Q: Which surface does the binder cover on this target, a hemerythrin-like metal-binding protein from Burkholderiales?

Target: MSHDLDAFMRRHEHLTGDARIDTLHEEFYALLQALREAPREQAADALLALITHTREHFAHEDDEMTSGNYPIRECHIDEHAEVMTSLVQVHERLCQDDHSALPRLVQALEDWFPGHVQHLDSALAQWLVKRRHNAQPIMLRRHAASPG

Starting binder: MSKKEKLDAKEQKEILKNLLKIELKAIVDSVLADIKKNAPKVDEDLNYRLYEIQKKANKKIDEEVDAL

A: A mostly helical face. Binder helix 1 runs from the target's Arg93 past Trp112 to His119, while helix 2 lies by its Glu74 and Cys75. All structures and effects here are computed, and none has been confirmed by experiment.

Q: What does L19Q do to the starting design, our first reference?

A: Predicted binding is greatly reduced. Binder Leu19 rests against the target's Arg104 and Leu105, and with glutamine no reliable complex emerges. A polar amide probably suits this greasy patch poorly.

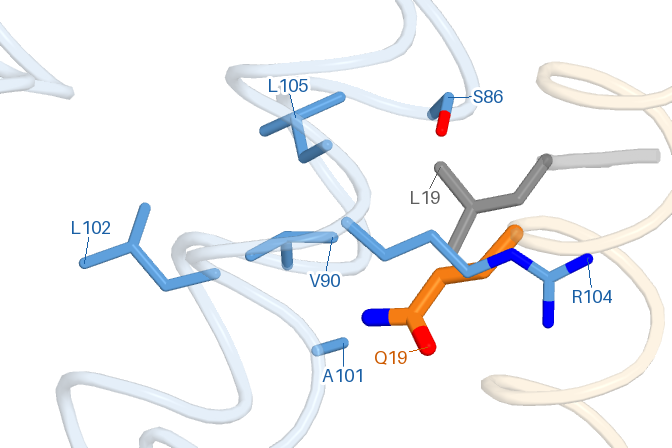
L19Q overlaid on the earlier pose near Arg104 and Leu105, with old side chains gray, new ones orange and target residues blue. Throughout, dashed lines are the polar contacts of just the one model drawn; a bond that most other predictions lack is treated as absent in the text.

Q: And I15L+L20A?

A: The pair is predicted to impair binding. Binder residue 15 trades the target's Gln89 and Arg93 for Ala101, and binder Gln12 loses its hydrogen bond to target Asp98. Residue 20 only grazes target Arg104 either way, though neither mutation is isolated.

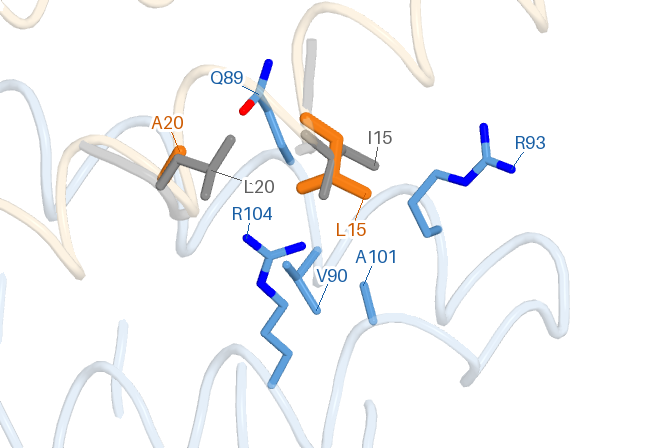
I15L+L20A near target Gln89, Arg93, Ala101 and Arg104.

Q: What about D45E, in helix 2?

A: Predicted binding is unchanged. Neither acid holds a lasting contact with the target. Elsewhere, binder Lys25 switches its salt bridge from target Glu82 to Glu79.

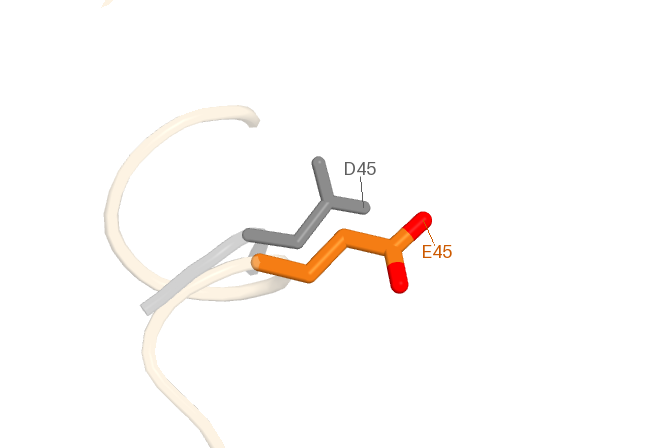
D45E, with no target residue close enough to draw.

Q: How does I15S+A26R fare?

A: It is predicted to be severely damaging, leaving the binder's placement uncertain. Serine removes hydrophobic bulk beside the target's Gln89 and Arg93, while arginine may crowd its Asp111 and Trp112, where binder Ala26 sits. Either could be responsible.

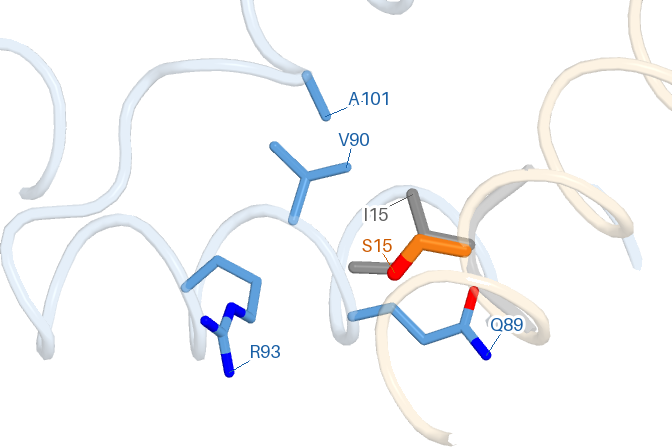
I15S overlaid on the earlier pose near target Gln89 and Arg93.

Q: And I15V+E23A?

A: Predicted binding is greatly improved, and this becomes the reference. Binder Val15 keeps target Gln89 but lets go of Arg93, and Ala23 gives up the salt bridge to target Arg104. Other contacts shift: binder Leu16 now meets Arg104 and Lys36 hydrogen-bonds to target His119, while Ile22 leaves target Ala108 for Glu82. The helix may settle differently, but this round cannot divide the credit.

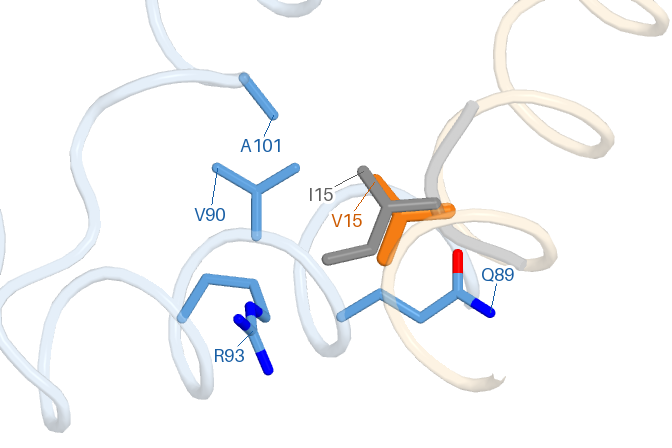
I15V near target Gln89, Val90, Arg93 and Ala101.

Q: What follows from N18V?

A: The predicted effect is strongly negative, with no dependable binding arrangement. Binder Asn18 touches target Thr85 and hydrogen-bonds to Ser86 and the backbone of Glu82. Valine's side chain can form neither bond, which probably explains the loss.

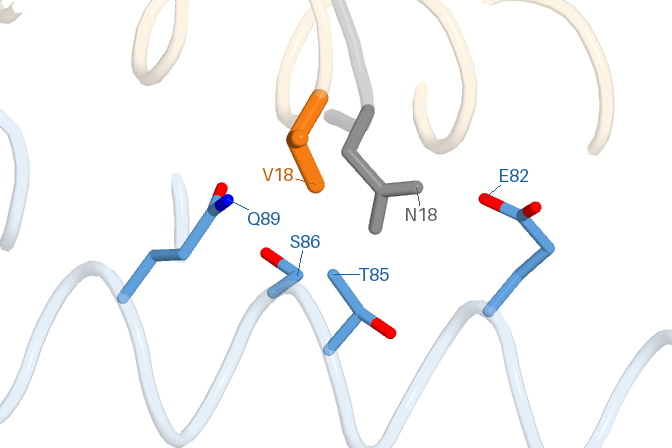
N18V near target Glu82, Thr85 and Ser86.

Q: What about L16V+A26I?

A: Predicted binding falls sharply, and the complex becomes uncertain. Binder Leu16 leans on target Arg104, and Ala26 on Trp112. Isoleucine may be too bulky against that ring, as arginine may be, but both come with a second mutation.

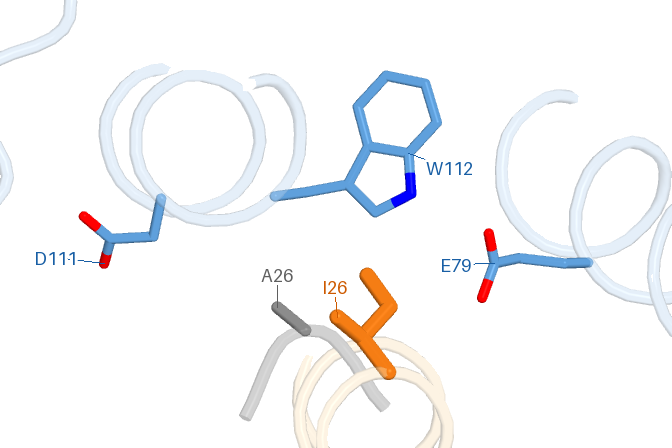
A26I near target Glu79, Asp111 and Trp112.

Q: And L19Q+E44D?

A: This is predicted to be highly damaging, with no trustworthy placement. Binder Leu19 gives up its hydrophobic contact with target Leu105, and shortening Glu44 may strain its salt bridge to target Lys130. Since L19Q alone is so costly in the starting design, E44D may contribute little.

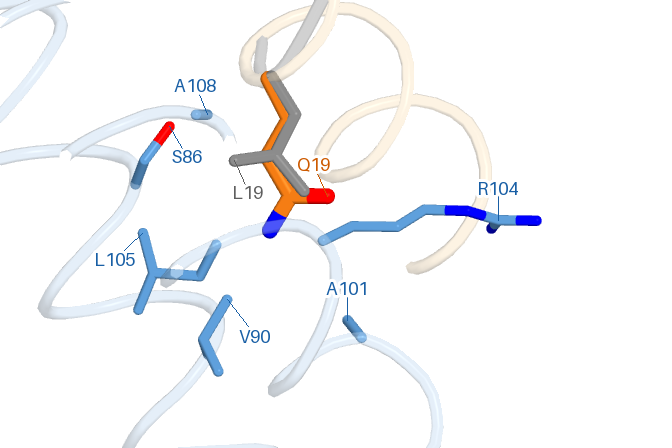
L19Q overlaid on the earlier pose near target Leu105 and Ala108.

Q: How about L32M+K55Q?

A: The pair is predicted to be tolerated, so the reference stays. Binder Met32 lies against target His119 as leucine does, and Gln55 against Cys75 as lysine does. Both long side chains apparently supply similar contact.

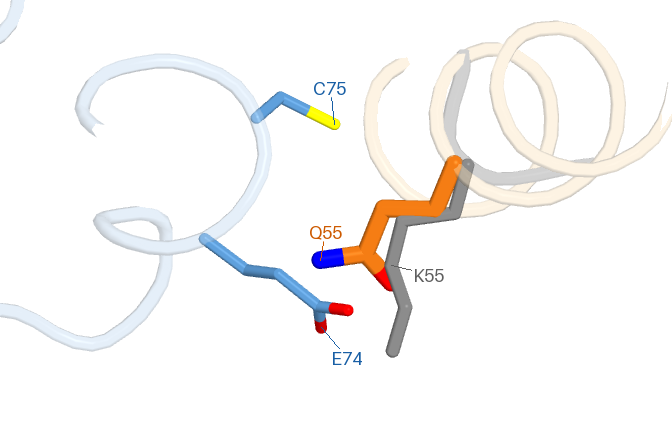
K55Q near target Glu74 and Cys75.

Q: What happens with V15I?

A: Predicted binding is unchanged, although isoleucine regains target Arg93 alongside Gln89. This variant is the starting design plus E23A alone, so the earlier gain evidently comes from E23A, despite the salt bridge it sacrifices.

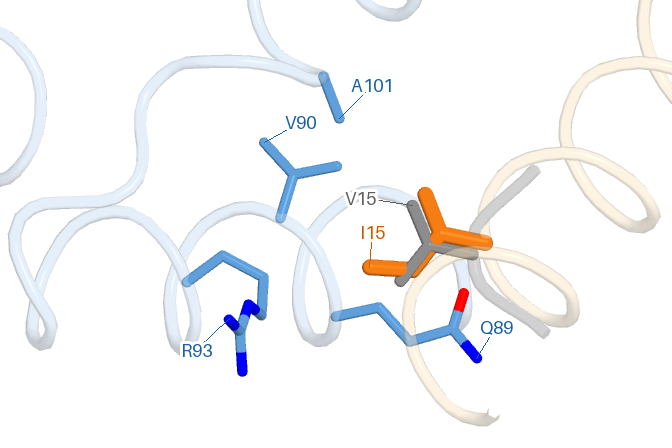
V15I near target Gln89 and Arg93.

Q: And E44P?

A: It is predicted to impair binding severely, with no settled complex. Proline removes binder Glu44's salt bridge to target Lys130 and may also distort helix 2, so charge and backbone effects are entangled.

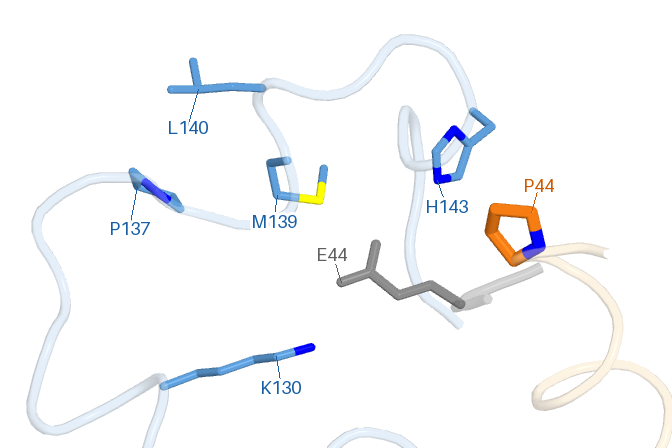
E44P near target Lys130, Pro137 and Met139.

Q: What does D45F do?

A: Predicted binding is greatly reduced, and the binder has no reliable position. Its Asp45 makes no lasting target contact, so the contacts do not explain this. Glutamate is tolerated here, hinting that bulk or lost charge matters.

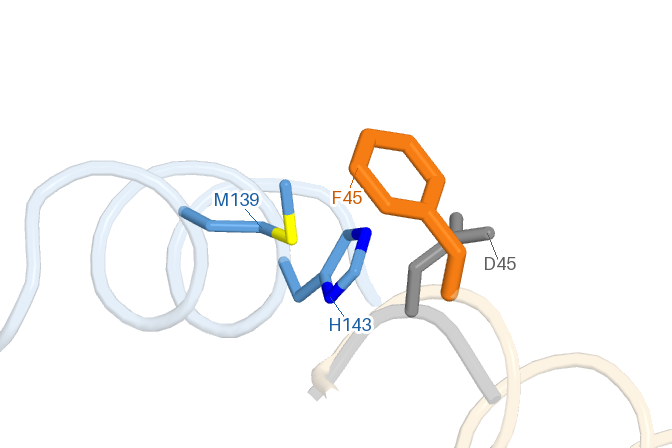
D45F overlaid on the earlier pose near target Met139 and His143.

Q: What about L16D?

A: The predicted effect is positive, making this the reference. Where binder Leu16 merely rests against target Arg104, aspartate forms a salt bridge, probably a better match for that positive charge. Binder Lys21 also gains contact with target Glu82, and Asn47 a hydrogen bond to Gln126.

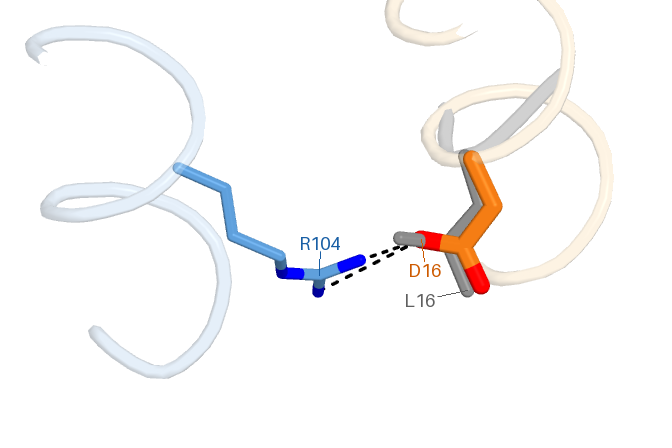
L16D beside target Arg104.

Q: And I22V+K25H?

A: Predicted binding stays about level. Binder Val22 keeps the target's Glu82, Val83 and Trp112, while His25 replaces the salt bridge to Glu82 with a hydrogen bond. Binder Gln54 loses its hydrogen bond to target Glu79, at no evident cost.

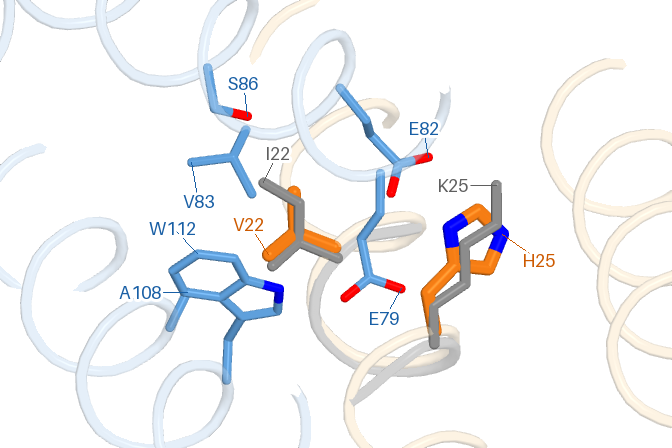
I22V+K25H near target Glu82, Val83 and Trp112.

Q: How does D62F fare?

A: It is predicted to be tolerated. Binder Asp62 sits near the like-charged target Glu82; phenylalanine removes that pairing but finds no stable contact. Any repulsion is probably weak.

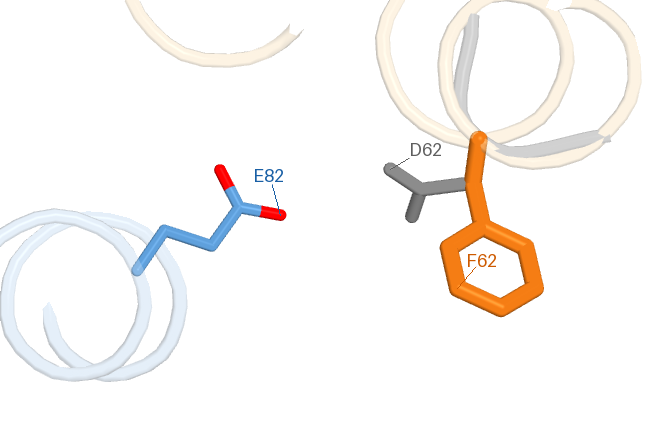
D62F near target Glu82.

Q: What about Y51F?

A: Predicted binding is unchanged. The binder's ring still covers the target's Ile72, Glu74 and Cys75, losing only the hydrogen bond to Glu74. The hydroxyl appears dispensable.

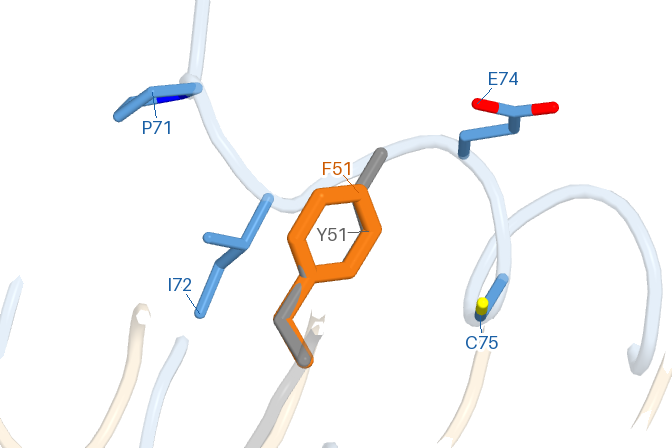
Y51F near target Ile72, Glu74 and Cys75.

Q: And I22V+N58T?

A: The predicted effect is neutral. Binder Val22 again retains the target's Glu82, Val83 and Trp112, though Leu19 loses touch with target Arg104. Binder residue 58 only brushes target Cys75 in either form.

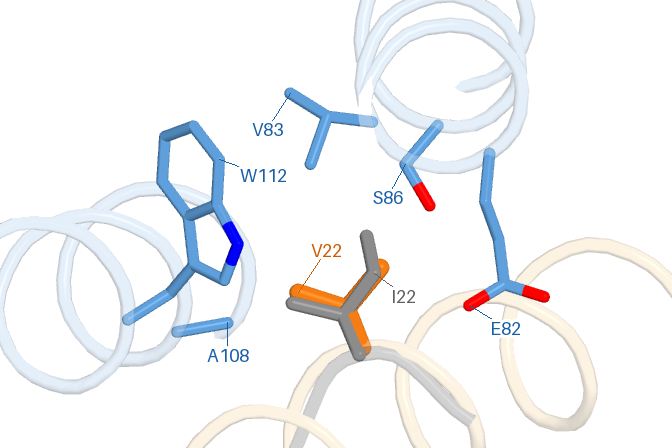
I22V near target Glu82, Val83 and Trp112.

Q: What does V15I+D29N do?

A: Predicted binding is much the same. Binder Ile15 regains target Arg93. Asn29 turns a like-charge encounter with target Glu79 into a hydrogen bond and touches Gly115, His119 and Leu120. Binder Gln54 loses its own bond to Glu79 and Asn18 its contact with target Thr85, perhaps offsetting any gain.

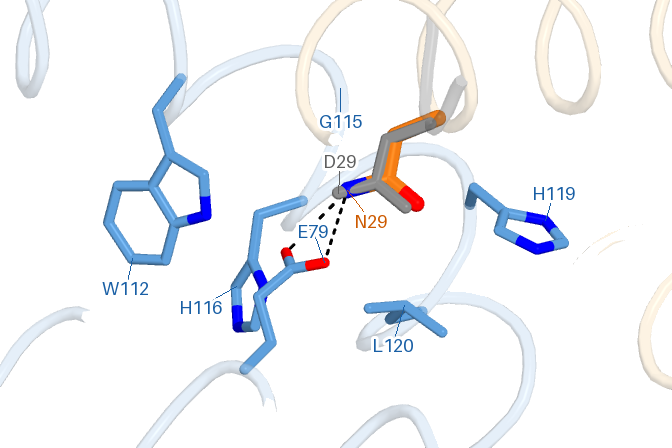
D29N near target Glu79, Gly115, His119 and Leu120.

Q: Which design is best overall?

A: The one carrying I15V+L16D+E23A, with a confidently modelled interface and predicted binding far better than the start.

Final binder: MSKKEKLDAKEQKEVDKNLLKIALKAIVDSVLADIKKNAPKVDEDLNYRLYEIQKKANKKIDEEVDAL

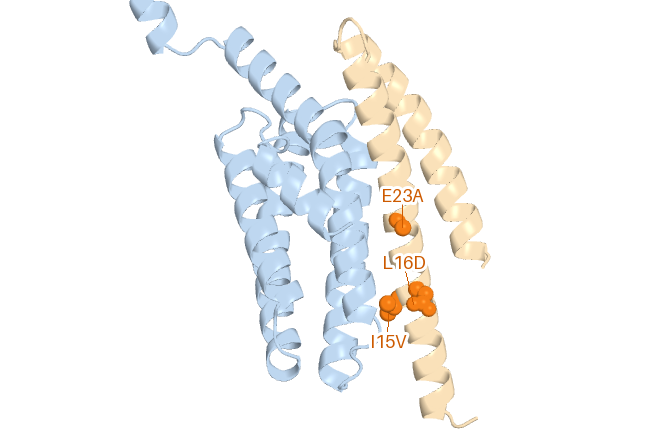
The final complex, target pale blue and binder pale orange, with side chains that differ from the start as orange spheres.

Q: What does this target want from a binder?

A: On binder helix 1, the predictions favor hydrophobic Leu19 against target Leu105, hydrogen-bonding Asn18 by Ser86 and Glu82, and Asp16 paired with Arg104, with alanine rather than glutamate at 23. Valine or isoleucine serves at 15, by target Gln89, and at 22, by Val83 and Trp112. Small Ala26 looks safest against Trp112, though that evidence comes from paired mutations.

On helix 2, they favor keeping Glu44 opposite target Lys130, an acid at 45, and an aromatic ring at 51 over target Ile72, Glu74 and Cys75. They disfavor glutamine at 19, valine at 18, proline at 44 and phenylalanine at 45. Removing like-charge pairings at binder positions 29 and 62 brings no predicted gain in these variants.